# An antibody Fv against an antibiotic biosynthesis monooxygenase family protein

Target sequence: MYTVLYRWKIHHGKQDAFISGWEVITDHYLANHGALGARLHKISDNNFAAYAQWASKEARDIAFSLNDAPQQAVEKMQESIISSLYPIEMYVISDKLNYNKAKQSNA

Starting Fv: VH: EVQLVQSGAEVKKPGSSVKVSCKASGYNFTDFIVHWVRQAPGQGLEWIGEIREKKGKTNYNQKFKDRATLTVDKSTSTAYMELSSLRSEDTAVYYCARFVGPYSPSTPQDIWGQGTLVTVSS VL: DIQMTQSPSSVSASVGDRVTITCKASQGIFFILAWYQQKPGKSPKLLIYAFFNRQSGVPSRFSDSGSGTDFTLTISSLQPEDFATYFCQQQLQRPRTFGGGTKVEIK

Backbone model:
Amino acid sequence: MYTVLYRWKIHHGKQDAFISGWEVITDHYLANHGALGARLHKISDNNFAAYAQWASKEARDIAFSLNDAPQQAVEKMQESIISSLYPIEMYVISDKLNYNKAKQSNA
Amino acid sequence: EVQLVQSGAEVKKPGSSVKVSCKASGYNFTDFIVHWVRQAPGQGLEWIGEIREKKGKTNYNQKFKDRATLTVDKSTSTAYMELSSLRSEDTAVYYCARFVGPYSPSTPQDIWGQGTLVTVSS
Amino acid sequence: DIQMTQSPSSVSASVGDRVTITCKASQGIFFILAWYQQKPGKSPKLLIYAFFNRQSGVPSRFSDSGSGTDFTLTISSLQPEDFATYFCQQQLQRPRTFGGGTKVEIK
């Protein structure tokens, strides 16, 4: 499983716009282009990170080459960003994050 | 070894049409987009339009919308650009290309065809 | 349409020189800019996309900076293979417009 860690510094007061734009874009890739999900994390008031999952690097590269995410969401997210750190590409080698594995019944 | 291979050079009369082919080699058509770009001699690059490889959805530069037609043949993994009502100003090298997407931390290499010279002269 | 204005149109330089090429968008494009190199008789080749996504095999002497409307490509120490024409391109909106190009020539 191919994963990417993104990190952004955002303009003061733009947190809600950034989060909203990120959610619409992420939902677009999840619904339409085979994204496997992502989590957005707050590091501090003006610093955010996202961990995103794809079946492969090729699957992600195809999806992003379409450049077809909703334009209003793209602009809303991008206008909120001061800077981005270089994204970190990773491959899962051990997975302990499955919190929704079979839950025991209440009894 | 992923390549876009274009048809050969053409000489055309004003008022005629040209159809340039762009065949994918080393991969079958997927959900990528084929872009078409031209470059007049000694000039810059001009985006003509794009077509989605599998679904055939097109977007055109408004400048070309009335004269350009982009199509795909999925069975041969070939894209086509047809330009009608040719004028001398249409003399250019025509490229097909696969661009990289925005926001990508690591992208596949962009792929450009070798170019097709279209000369429009009387 | 978003117009991309490049300057200078040409520059004469010697091996080892620092070369700076600028690109200005007619409206904000955030970080959604690509830089291409084209040698005579060849197709363009992507160098840098979104200023931190250097293509495989592109030397570290190529760097970019800027955001919004004003962008710069810098070649820190010009090499013989760097004599070429350089283009910027915005991919925020359709049409995906290019700058007019900058020809880097041997002095």

The target was an antibiotic biosynthesis monooxygenase family protein from Gammaproteobacteria. The site took in helical surfaces at K57–L66 and Q71–E79, the connecting loop around N67, and a patch formed by Y86, P87 and E89.

Binder residues are marked HC (heavy chain) or LC (light chain), and unmarked residues belong to the target. Numbering is sequential along each chain and follows no antibody scheme. All structures and binding effects came from computed models of the complex, not from measurement. Each mutant was made from, and compared with, the baseline, meaning the best design so far.

## Contact loops of both chains

The mutation LC L92T replaced a CDR-L3 leucine whose backbone hydrogen-bonded to Q71. The mutant was predicted to underperform the baseline by a wide margin. It could not be placed reliably on the target, so its contacts offered no explanation.

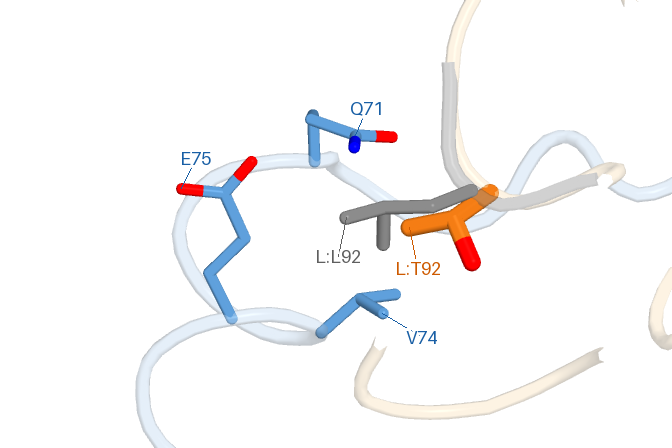
LC L92T is overlaid on the earlier pose, with the old side chain gray, the new one orange, and target Q71, V74 and E75 blue. Here and below, any dashes link polar atoms that lie close in one sampled model; the text goes by what most predictions agree on, which may be fewer bonds.

HC P102H + LC F52Y changed a proline lying against N67 and a phenylalanine resting on Y86 and P87. The modelled grip was far looser than before. No dependable pose emerged, and the effect of replacing the rigid proline could not be separated from that of adding a hydroxyl to the aromatic ring.

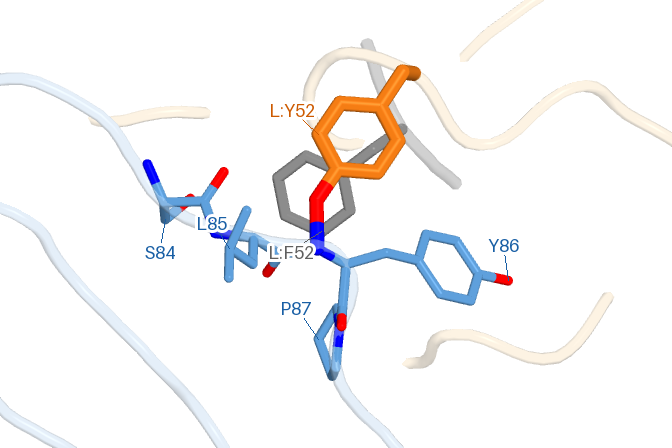
LC F52Y is shown with target S84, L85, Y86 and P87.

HC F32L + HC Y103R removed two aromatic rings, the first touching D61, I62 and S65, the second F64 and V74. The predicted hold was thereby greatly loosened, and the binding geometry became uncertain. A charged arginine may have suited the nonpolar F64 and V74 poorly, although neither mutation was tested alone.

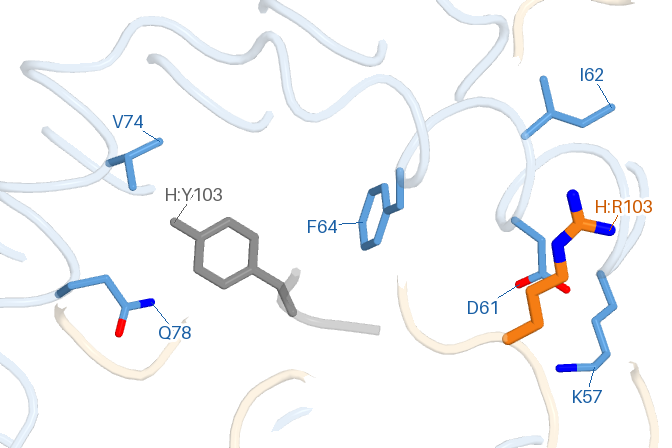
HC Y103R is overlaid on the earlier pose among target K57, D61, I62, F64, V74 and Q78.

## CDR-H3 and the light-chain loops

HC P108L exchanged a CDR-H3 proline that sat against D61. The change was computed to enhance affinity, and the mutant became the baseline. Leucine still touched D61, but the pose shifted. HC R52 left L66 for a salt bridge with D68, HC G101 and S65 formed a hydrogen bond between their backbones, and HC Y103 bonded to Q78. Meanwhile HC P105 lost P87, and HC S106 its bond to K57. Releasing the proline's backbone constraint may have let the loop settle more favorably.

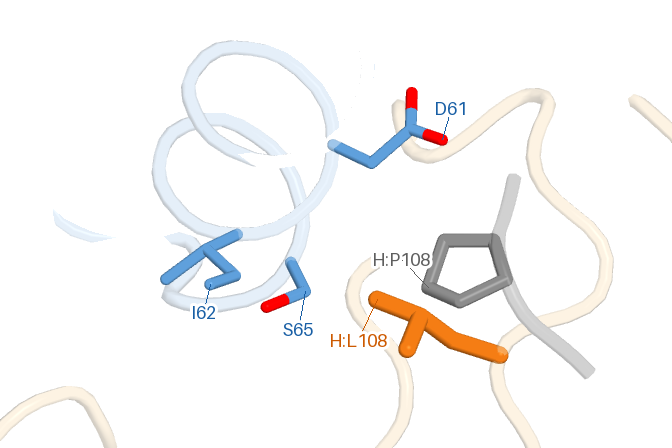
HC P108L is shown beside target D61, I62 and S65.

LC F30L replaced a CDR-L1 ring lying across E75, Q78 and E79. In the prediction, this binder fell far short of the baseline and had no reliable pose. A flat ring probably covered the methylene groups of those long polar side chains better than a branched leucine could.

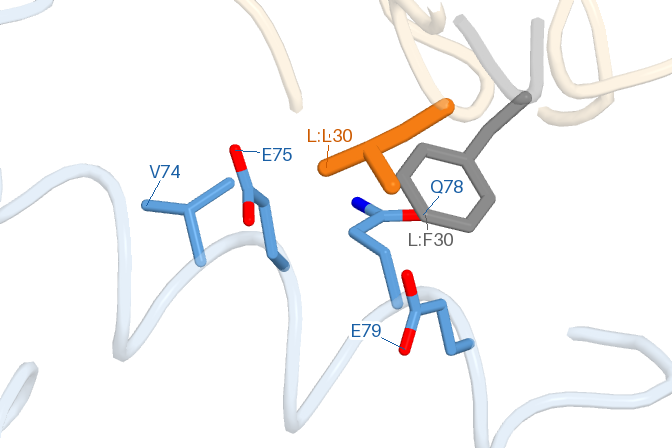
LC F30L is shown with target V74, E75, Q78 and E79.

HC P102L + LC L92F altered the proline at N67 and the leucine that now leaned on E75. The expected grip was much looser, with no trustworthy geometry to inspect. Both positions may have had narrow shape requirements, but this pair could not show which mattered more.

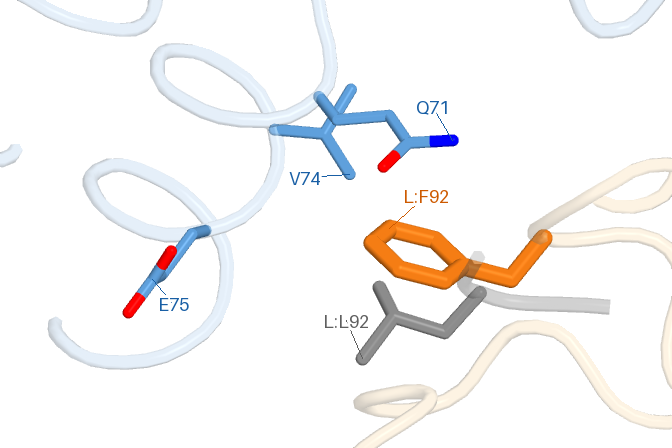
LC L92F is shown near target Q71, V74 and E75.

HC S106H enlarged a serine that had no consistent target contact. The modelled hold was loosened. Histidine lay against Y86 and hydrogen-bonded to it through both backbone and side chain. Although some contacts also formed elsewhere, the HC R52 salt bridge with D68 and the HC G101 bond to S65 disappeared, suggesting that the local gain cost a better arrangement overall.

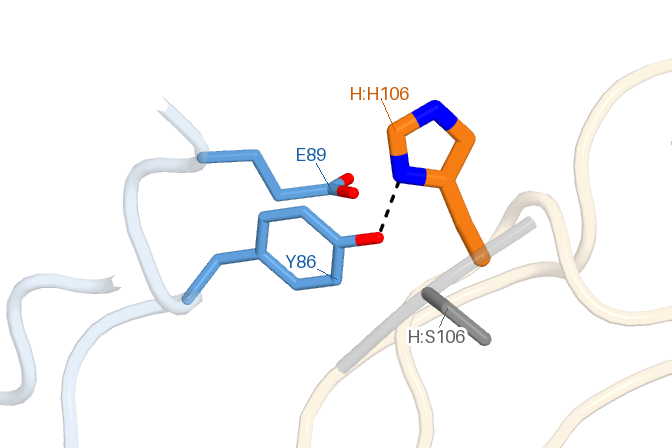
HC S106H is shown near target Y86 and E89, with the old binder overlaid on the new pose.

LC F30M + LC Q93R changed the ring spanning E75, Q78 and E79, along with a glutamine that touched Q71 and hydrogen-bonded to E75. The pair was predicted to reduce affinity sharply. Arginine kept Q71 and formed a salt bridge with E75, while methionine no longer reached E79. Given the result for LC F30L, the missing ring was the likelier cause.

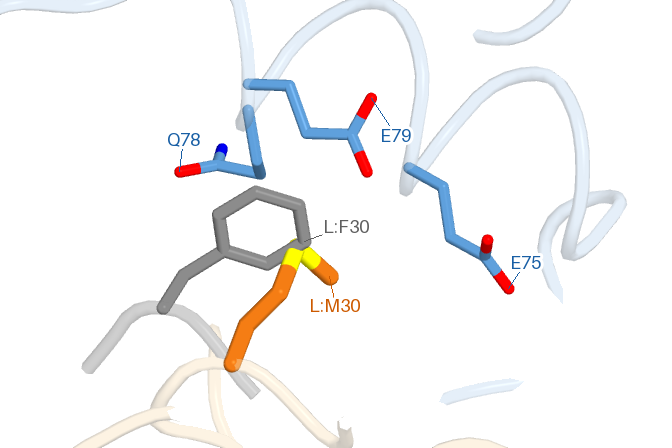
LC F30M is shown against target E75, Q78 and E79.

LC I32F replaced an isoleucine that only grazed V74 and Q78. This binder was predicted to outperform the baseline and took its place. Phenylalanine settled against both residues, plausibly filling space that isoleucine had left open. Elsewhere, HC R52 gained a hydrogen bond to the backbone of target N32, and HC I33 lost contact with L66.

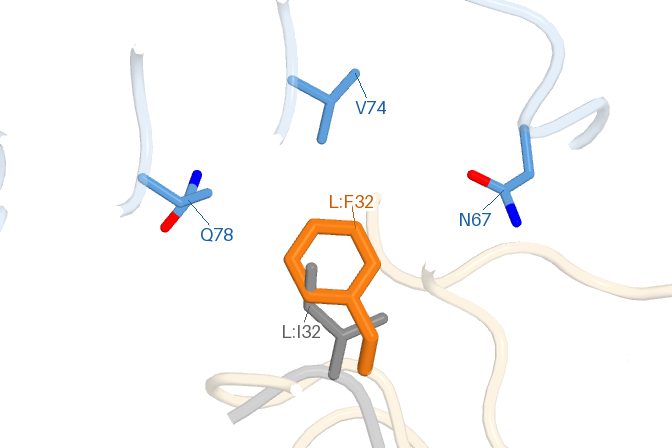
LC I32F is shown with target N67, V74 and Q78.

HC I33A + LC Q93R trimmed a CDR-H1 isoleucine touching D68 and replaced the glutamine that lay against Q71 and E75, hydrogen-bonded to the latter. The computed grip was tighter than before, and both mutations entered the baseline. Alanine merely brushed L66, arginine again made a salt bridge with E75, and HC S104 gained contacts with R60 and Y86. Charge pairing may have helped now that LC F30 was intact, but the alanine's share could not be separated out.

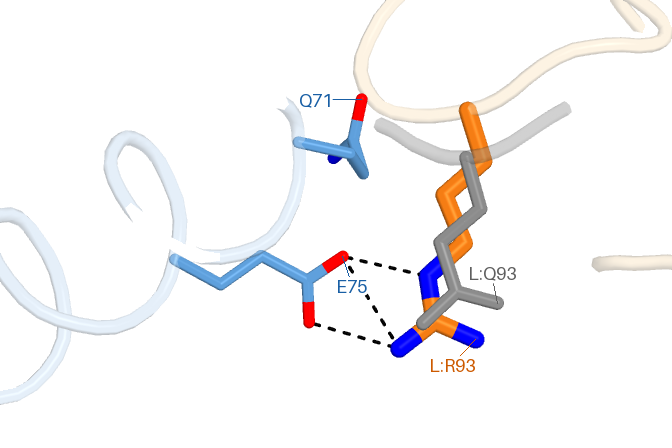
LC Q93R is shown beside target Q71 and E75.

## Around R60, D61 and I62, and across to the light chain

HC S104D + HC S106R put charges in place of two serines. The first had touched Y86 and made a backbone hydrogen bond to R60, while the second had skimmed D61. The predicted hold was thereby loosened severely. Arginine engaged Y86 and formed a salt bridge with E89, but the pose shifted, aspartate scarcely reached R60 and D61, and HC P105 lost R60, P87 and E89. An acid near D61, the arginine's bulk, or both may have displaced the loop.

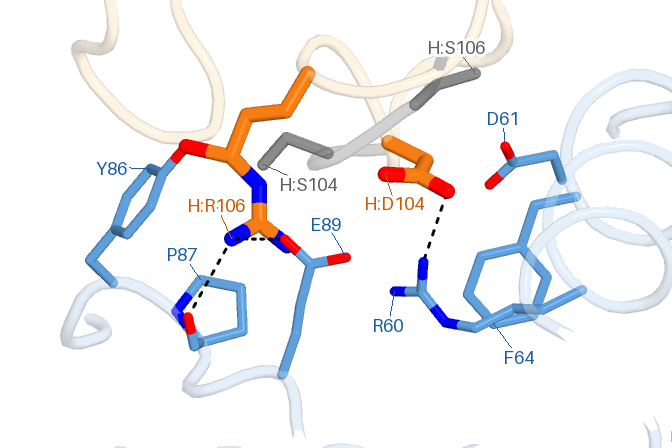
HC S104D + HC S106R is shown among target R60, D61, F64, Y86, P87 and E89.

HC F32T + LC F30H exchanged one phenylalanine resting on I62 and another on Q78 and E79. In the model, this was an affinity-reducing change. Histidine kept both partners, whereas threonine made only glancing contact with I62, S65 and L66. Reduced nonpolar coverage at either position could have accounted for the decline.

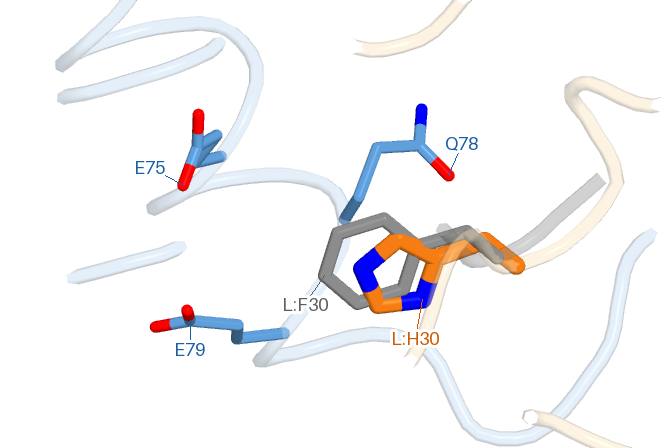
LC F30H is shown with target E75, Q78 and E79.

LC Q91N shortened a residue whose backbone hydrogen-bonded to N67. The mutant was predicted to perform like the baseline and was not carried forward. That bond survived, presumably because it depended little on side-chain length, although LC R96 lost its bond to the N67 backbone.

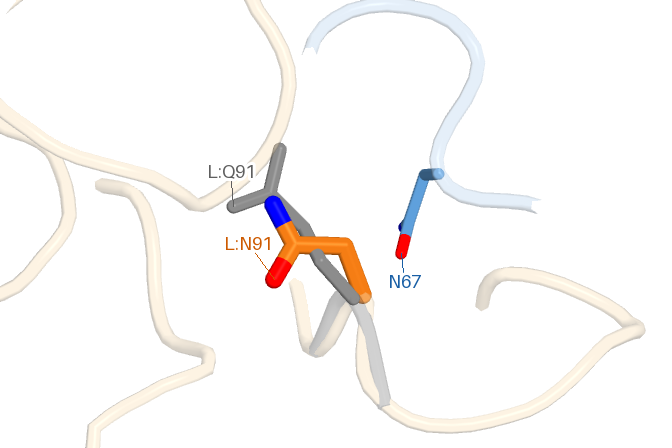
LC Q91N is shown next to target N67.

HC D31Y replaced a CDR-H1 aspartate in contact with I62. The modelled grip was neither appreciably tighter nor looser, so the baseline stood. Tyrosine also touched I62, and HC R52 regained its salt bridge with D68. The similar results for such different side chains suggested a permissive position.

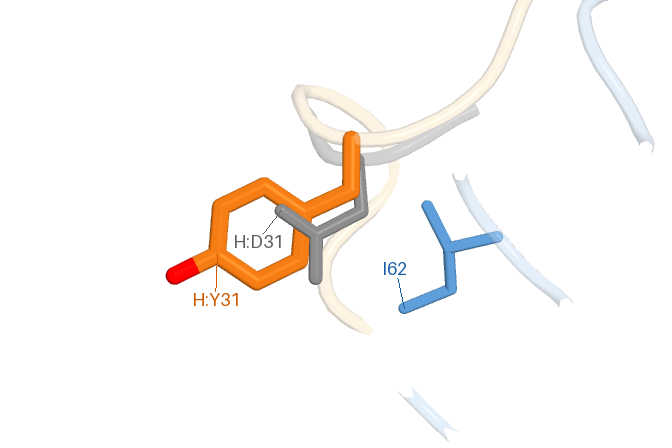
HC D31Y is shown beside target I62.

HC P105S removed a proline that nestled against Y86, P87 and E89 while its backbone hydrogen-bonded to R60. The expected hold was loosened. Serine bonded to D61 instead, HC S104 lost R60 and Y86, and HC T107 lost its backbone bond to D61. The proline had probably both covered the Y86 patch and held its neighbors in position.

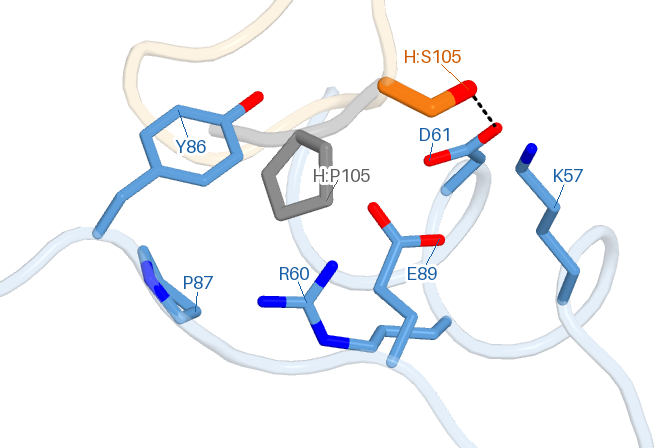
HC P105S is shown among target K57, R60, D61, Y86, P87 and E89.

HC T107D + LC F30Y changed a threonine that touched K57 and hydrogen-bonded to D61, together with the ring on Q78 and E79. The pair was predicted to be roughly neutral for affinity and was not retained. Aspartate formed a salt bridge with K57 but sat close to the similarly charged D61. Tyrosine preserved the ring contacts and added a hydrogen bond to E79. Attraction and repulsion may have cancelled.

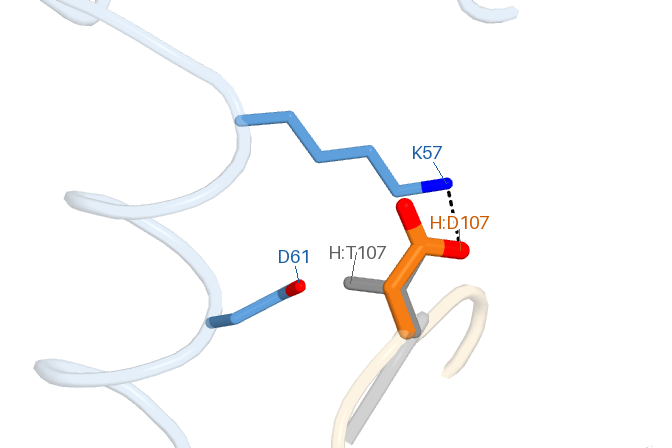
HC T107D is shown with target K57 and D61.

## The interface as a whole

The best design of the series carried HC I33A + HC P108L + LC I32F + LC Q93R. Its predicted binding was far better than that of the starting Fv, and its interface was modelled with confidence.

Final Fv: VH: EVQLVQSGAEVKKPGSSVKVSCKASGYNFTDFAVHWVRQAPGQGLEWIGEIREKKGKTNYNQKFKDRATLTVDKSTSTAYMELSSLRSEDTAVYYCARFVGPYSPSTLQDIWGQGTLVTVSS VL: DIQMTQSPSSVSASVGDRVTITCKASQGIFFFLAWYQQKPGKSPKLLIYAFFNRQSGVPSRFSDSGSGTDFTLTISSLQPEDFATYFCQQQLRRPRTFGGGTKVEIK

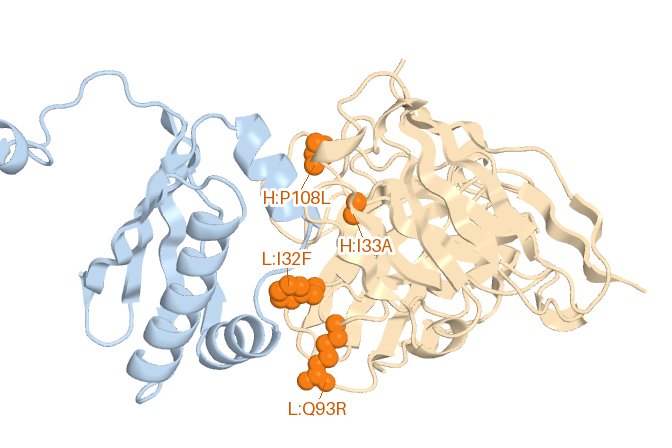
The whole final complex is shown with the target pale blue, the binder pale orange, and side chains that differ from the start as orange spheres.

Along the Q71–E79 helix, the predictions favored aromatic coverage beside a complementary charge. That meant phenylalanine at LC 32 against V74 and Q78, a ring at LC 30 over Q78 and E79, and leucine at LC 92. Arginine at LC 93 paired with E75, though it improved the prediction only in a mutant that also carried HC I33A. At LC 30, tyrosine appeared tolerable within a double mutant, whereas mutants with leucine or methionine fared very poorly.

In CDR-H3, the models preferred leucine to proline at HC 108 beside D61, but proline to serine at HC 105 against Y86, P87 and E89. They also favored keeping the small serines at HC 104 and HC 106. The case for HC S104, like that for HC P102 and the rings of HC F32, HC Y103 and LC F52, rested on paired mutations only. HC 31 and LC 91 each accepted the substitution tried.

The predictions argued against stripping rings from the helical surfaces and against crowding the middle of CDR-H3 with bulky or charged residues. New hydrogen bonds or salt bridges there brought no predicted benefit when the loop's existing backbone bonds to the target were lost in exchange.